Side-chain recognition between a nanobody and a putative DNA packaging protein

The target was a putative DNA packaging protein, or possibly one domain of it, and the binder was a nanobody of 114 residues. Each chain is numbered sequentially, without antibody numbering conventions.

Target sequence: MADILTLEEAKNYLRIDYNEDDTLLQSLMIAAIDYLRDAINDFDKKVTKEKFIKRAKILACVLVQDWYDNREQKESKDLSYTARSLLTQLQVGDNFE

Starting nanobody: QVQLVESGGGLVQAEGSLRLSCLVSGDGFSGAELGWYRQAPGKQREFVARIIGDDVTFYADSVRGRFTISKDNSKKTLYLQMGSLQPEDTAVYYCRLNFRGVYWGQGTQVTVSS

Predicted structure:
């Protein structure tokens, strides 16, 4: 669950140095991991591989940032080009088995 | 492919209550961003409520305190509980899923009579 990404790692990625949104960020981190688990076949097996974890952390942070920065918007957008590329690498990468 | 089917709309008197359902077929329900939007005749579609993951919820100011978004992952169903309904809530209500793409339902009509 949250073992892949710590709150401090997420805050560093998002450049957040305050604590007021820690509970919200933790909930978004859980949602990001659930998103990845649903989007990537064999996710739980793949998270035992260091290369997979490093890239999955980046994509999880991208999801958290998108949801956090856009939480009040009328319509959210689909994944960015970069996020789709990372997801594809995680789905089909042979480094992970 | 993802399909979203709304139900539960109808005619209700002011101050009444109504619960909308959205049945989702396809992948990604549990981890998705899910939401309700509405569109009144001649107006732009507007945000009503959003749930991200299991429990992160956001509401438009116009419905906060009156509407509750929730979901049941085992039934792949998104809900909108609407209370204290007013004529201004009259609209077609749309279910939206954002998971590897944005998907919309066909909409369900809610009409609130005075």

The starting design sat across a helical surface of the target and an adjoining loop. The nanobody's CDR2 lay against target residues L24, S27, L28 and W67, while CDR3 covered Y35, D38, A39 and L87. Residues from all three CDRs made hydrogen bonds to the target loop between R71 and D78.

All structures were computed, and the effect of each substitution was inferred from the predicted interface rather than measured. Each variant was compared with the parent sequence, meaning the best design up to that point.

The substitution I52V shortened a CDR2 side chain that rested on target L28 and W67. Our calculations indicated that it was neutral toward complex formation. Valine kept the contact with W67 and lost that with L28, while nanobody E33 gained a hydrogen bond to W67 and came near the like-charged target D66. The smaller hydrophobic group apparently sufficed, but the parent sequence was retained.

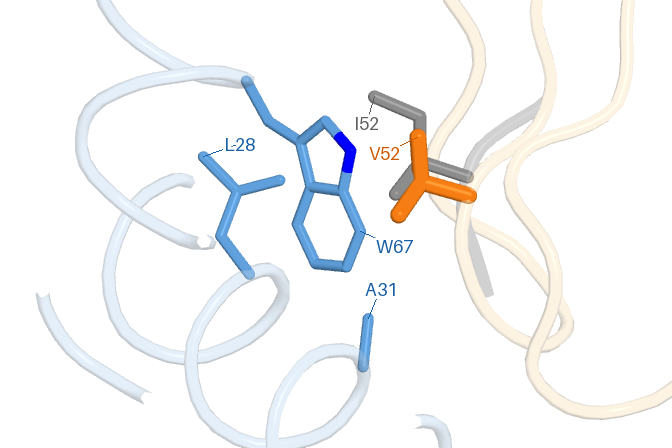
I52V beside target L28, A31 and W67, with the old side chain in gray, the new one in orange and target residues in blue. Throughout, dashed lines are the polar contacts of just the one model drawn; a bond that most other predictions lack is treated as absent in the text.

In CDR1, E33D shortened a glutamate that was hydrogen-bonded to target S76. The predicted affinity was conserved. Aspartate made the same hydrogen bond, which suggested that either length of acidic side chain could reach the serine. The parent sequence stayed as it was.

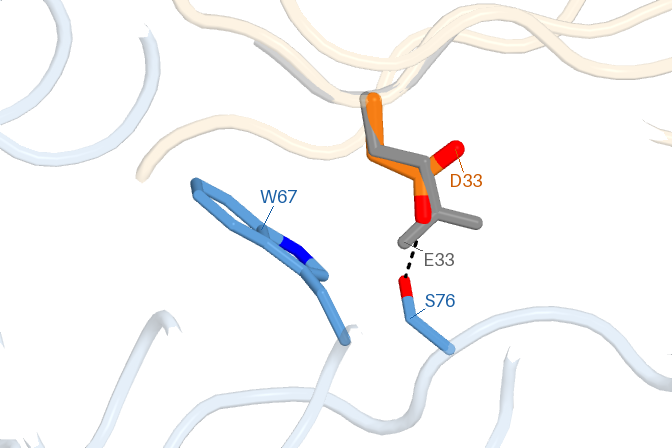
E33D with target W67 and S76.

G28K placed a lysine in CDR1, where glycine had only grazed target D38. The computed affinity roughly equaled that of the parent sequence, and the substitution was not kept. Lysine lay against D38, and nanobody E33 and F58 gained contacts with target W67 and L24, respectively. Despite the complementary charges, no salt bridge appeared, perhaps because a flexible lysine is as readily satisfied by water.

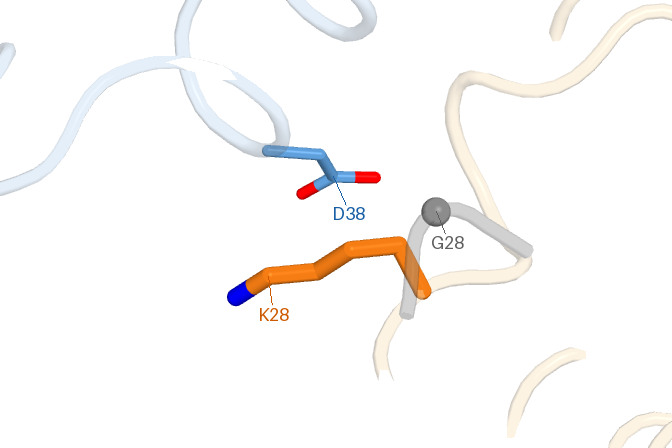
G28K next to target D38.

E33I exchanged the glutamate that bonded to target S76 for a branched hydrocarbon. Our calculations indicated that this strongly disfavored complex formation, and it was discarded. The variant could not be placed reliably on the target. Isoleucine has no side-chain group for hydrogen bonding, and its branched, nonpolar shape may have suited this partly polar site less well than either acid.

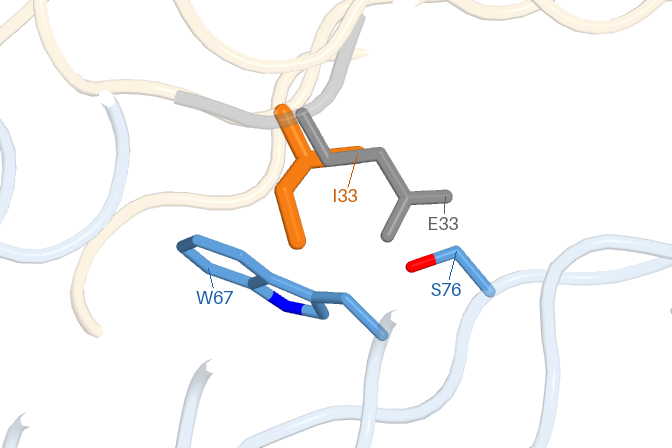
E33I shown with target W67 and S76.

G53Y introduced an aromatic ring in CDR2, at a glycine that lightly touched target A31. The predicted affinity was severely compromised, and the parent sequence stood. No dependable binding geometry emerged. Glycine lets a loop approach a helix closely and adopt unusual backbone angles, and tyrosine could have interfered with either property.

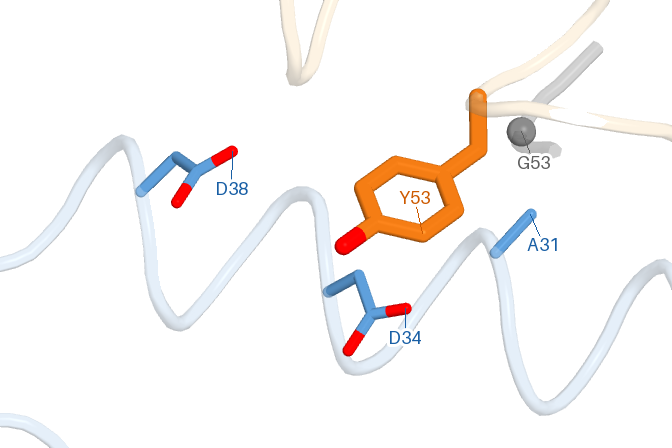
G53Y near target A31, D34 and D38.

R50T replaced the CDR2 arginine that donated a hydrogen bond to the backbone of target R71. The modelled affinity trailed far behind that of the parent sequence, so arginine was retained. The arrangement of the complex became uncertain. Threonine was probably too short to reach the target loop, whose backbone carbonyls are natural partners for a guanidinium group.

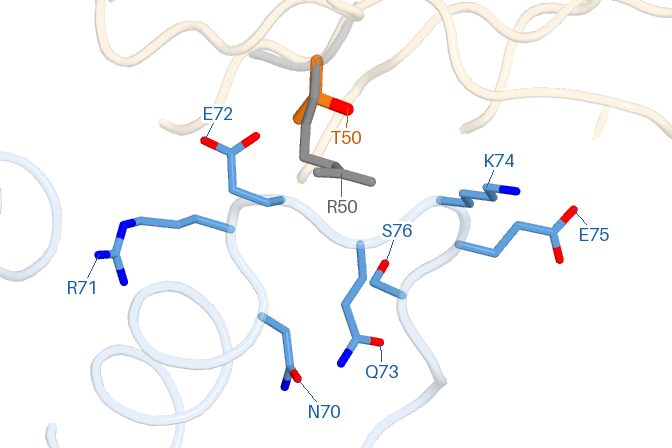
R50T, overlaid on the parent complex, with the target loop from N70 to S76.

F99Y added a hydroxyl to the CDR3 ring that lay against target Y35, D38 and A39. Our calculations indicated that it weighed heavily against complex formation, and it was not adopted. With no trustworthy model of the complex, the cause could only be surmised. The ring may have fitted too closely to admit another atom, or the hydroxyl may have been buried without a partner.

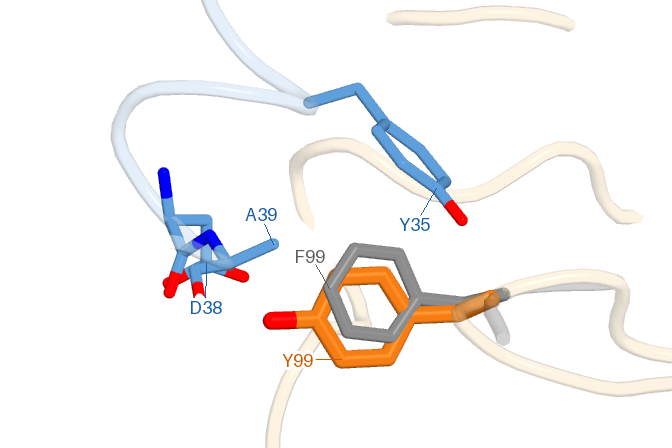
F99Y with target Y35, D38 and A39.

G53L put an aliphatic side chain on the CDR2 glycine that brushed target A31. The predicted affinity was greatly reduced, and glycine was kept. As with tyrosine, the nanobody found no convincing position on the target. The similar response to two different side chains suggested a lack of room or a need for glycine's backbone freedom.

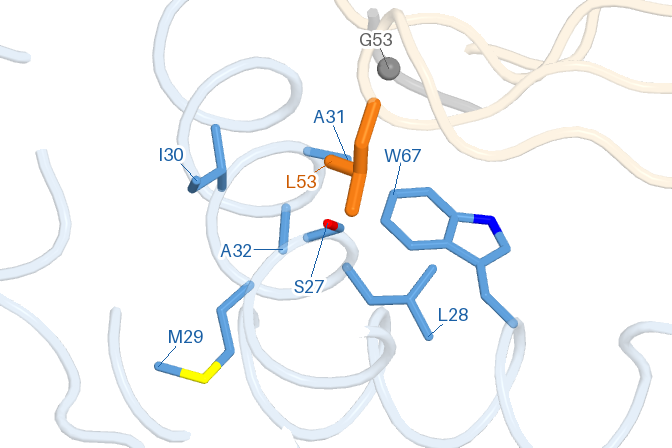
G53L, superimposed on the parent complex, with target S27 through A32 and W67.

G31S added a small polar side chain in CDR1, where glycine had bonded to target D38 through its backbone. The computed affinity exceeded that of the parent sequence. Serine nestled against target D34, Y35 and D38 and formed a hydrogen bond to D38. Elsewhere, nanobody F58 reached target L24, and E33 bonded to W67 while approaching D66. Those secondary changes had also appeared in neutral variants, so the likelier cause was the fit of a compact hydrogen-bond donor against an acidic stretch of helix. This variant became the parent sequence.

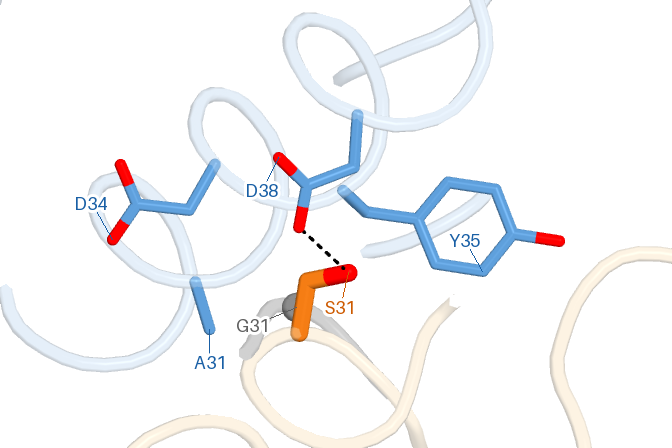
G31S among target A31, D34, Y35 and D38.

R100E/V102A changed two CDR3 residues. The arginine had touched target A39 and bonded through its backbone to Y35, while the valine made only marginal contact with D78. Our calculations indicated that the pair was neutral toward complex formation. E100 kept the arginine's contacts, touched target L87 and added hydrogen bonds with R84 and Q91. A102 remained at the fringe of D78, which now formed a salt bridge with nanobody R96. The cost of desolvating charged groups may have offset the new bonds, although the two substitutions could not be assessed separately. Neither was carried forward.

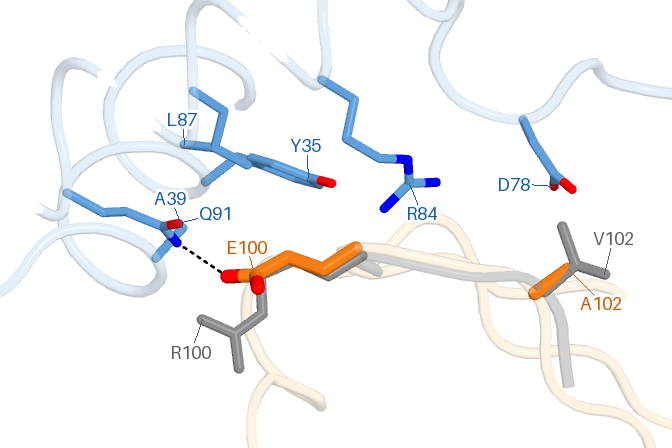
R100E/V102A with target Y35, A39, D78, R84, L87 and Q91.

R100L replaced the same arginine, beside target Y35 and A39, with an uncharged residue. The predicted affinity was improved. Leucine preserved the backbone hydrogen bond to Y35 and the contact with A39, and it also packed against Y35. The bond had persisted with all three residues at this position, so the gain probably came from matching a nonpolar side chain to a largely nonpolar patch. The parent sequence now carried G31S/R100L.

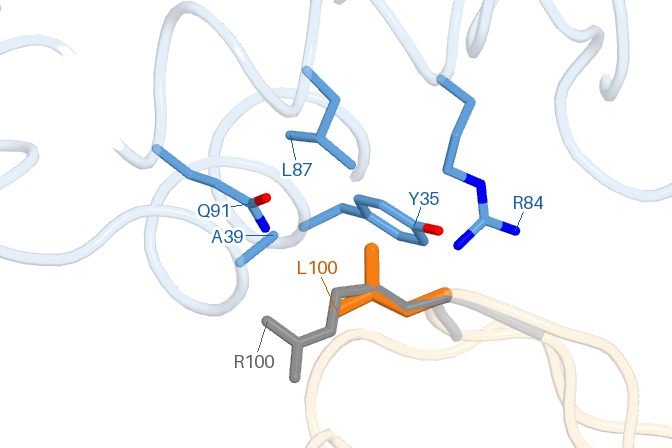
R100L with target Y35, A39, R84, L87 and Q91.

E33D/N98L combined substitutions in CDR1 and CDR3. The glutamate had bonded to target W67 and S76 while lying near D66, and the asparagine had bonded to the backbone of K77. The modelled affinity fell far below that of the parent sequence, and the pair was dropped. D33 kept only the bond to W67, and L98 made little contact with Y35 or K77. Nanobody Y37, R50 and F58 also lost contacts with target E75, Q73 and L24, respectively. Because E33D alone had been neutral, suspicion fell on the loss of the asparagine's amide, but that comparison involved an earlier parent and did not exclude a joint effect.

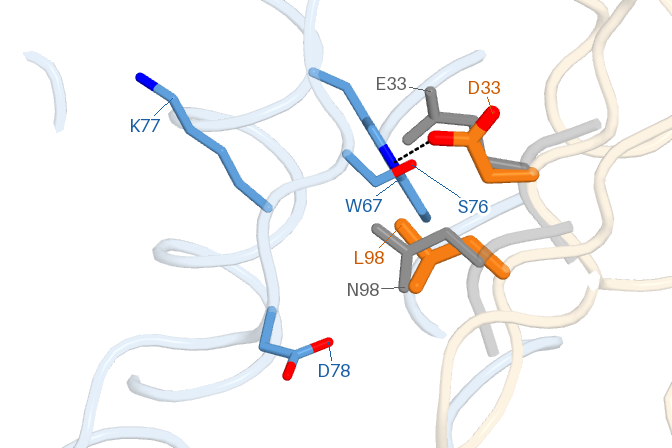
E33D/N98L with target W67, S76, K77 and D78.

D55S removed a negative charge from a CDR2 position that had no persistent contact with the target. Our calculations indicated that it had little effect on complex formation. Serine likewise found no lasting partner, as expected for a position outside the interface, and the loss of a contact between nanobody V102 and target D78 carried no evident penalty. The parent sequence was unchanged.

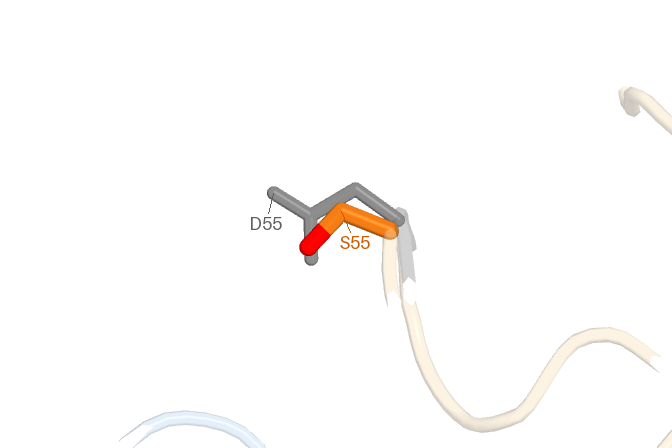
D55S, with no target residue close enough to be drawn.

G53L was then introduced into the G31S/R100L parent, again replacing the glycine at the edge of target A31. The predicted affinity was sharply compromised, and the complex once more lacked a well-defined geometry. The substitutions in the other loops had evidently not relieved the constraint on this position, and glycine stayed.

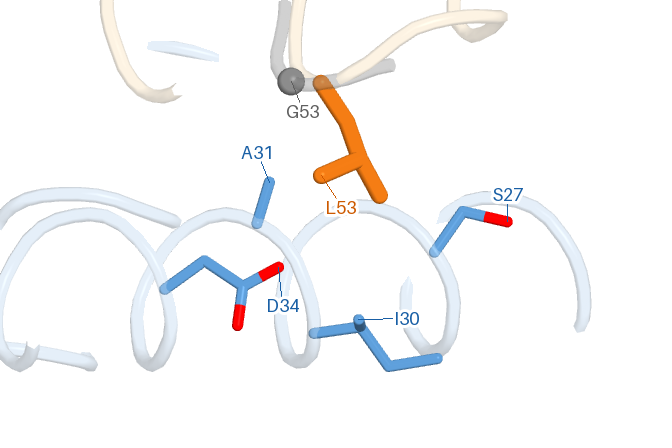
G53L near target S27, I30, A31 and D34.

E33D/V102L shortened the CDR1 glutamate that bonded to target W67 and S76, and enlarged the CDR3 valine that rested on D78. The computed affinity surpassed that of the parent sequence. D33 gave up both hydrogen bonds, retaining only a light touch on W67, but it also escaped the like charge of target D66. L102 packed against S76.

Contacts along the target loop shifted as well. Nanobody F47 met target E72, and R96 traded its bond to the S76 backbone for packing against that residue, while Y37 lost its contact with E75 and R50 its bond to Q73. Closer packing and reduced repulsion were both plausible explanations. V102L was never examined alone, so the gain belonged to the pair, and both substitutions entered the parent sequence.

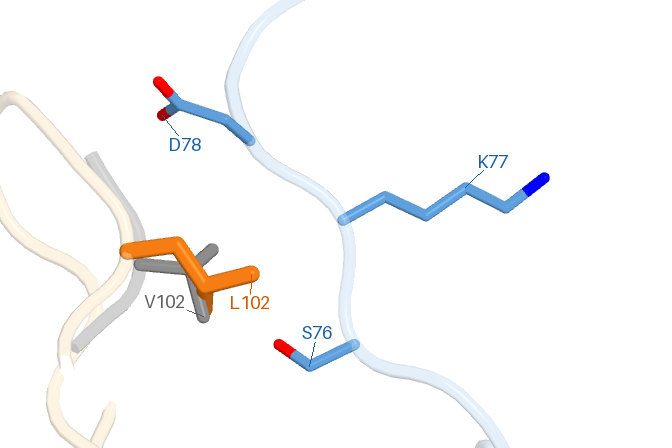
V102L with target S76, K77 and D78.

N98Y put an aromatic residue in place of the CDR3 asparagine that bonded to the backbone of target K77. Our calculations indicated that it disfavored complex formation, and it was not kept. Tyrosine packed against target Y35 and D78 and formed hydrogen bonds to D78 and the L79 backbone, while nanobody D33 gained a bond to W67. The bond to K77 was lost, however, as it had been with leucine. A short amide holding the target backbone appeared to be worth more than these additional contacts.

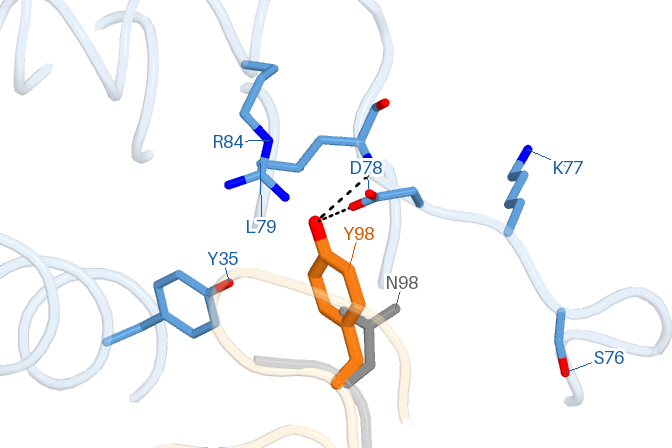
N98Y with target Y35, S76 through L79, and R84.

The best design overall carried G31S/E33D/R100L/V102L. It was predicted to bind far better than the starting nanobody, although confidence in its modelled interface was only moderate.

Final nanobody: QVQLVESGGGLVQAEGSLRLSCLVSGDGFSSADLGWYRQAPGKQREFVARIIGDDVTFYADSVRGRFTISKDNSKKTLYLQMGSLQPEDTAVYYCRLNFLGLYWGQGTQVTVSS

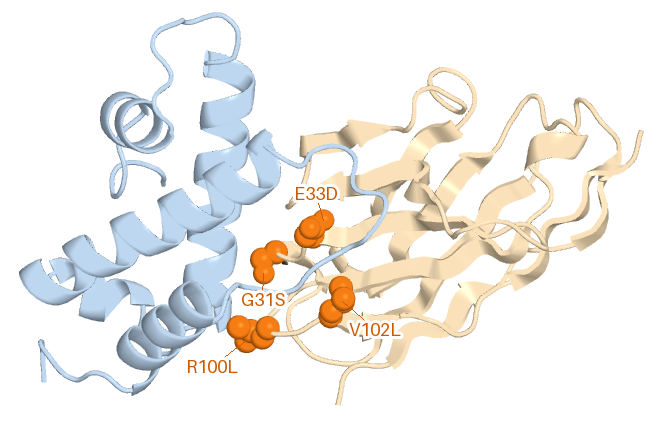
The final complex, with the target in pale blue, the nanobody in pale orange and the side chains that differ from the start as orange spheres.

Against the target's helices, the predictions favored close-fitting, mostly nonpolar side chains. Nanobody F99 and L100 covered the patch around target Y35 and A39, while I52, V56 and F58 lay along the surface formed by L24, S27, L28 and W67, with valine also tolerated at position 52. The acidic target D34 and D38 were well matched by a small hydroxyl at nanobody position 31.

Along the target loop, the predictions favored hydrogen bonds, many of them to the backbone. Nanobody R50 held target N70 and R71, R96 held S76, and N98 held K77. The framework contributed through Y37 at target Q73 and S76, F47 at E72 and Q73, and a salt bridge from R64 to E72. Leucine at nanobody position 102 was favored together with aspartate at 33.

The changes to avoid, by the same predictions, were a bulky residue in place of nanobody G53, a hydroxyl on F99, a short side chain in place of R50, isoleucine at 33 and larger replacements for N98. Added charge at position 28 and removed charge at 55 offered no computed advantage. Overall, the predictions favored modest improvements in fit that preserved the hold of R50 and N98 on the target backbone.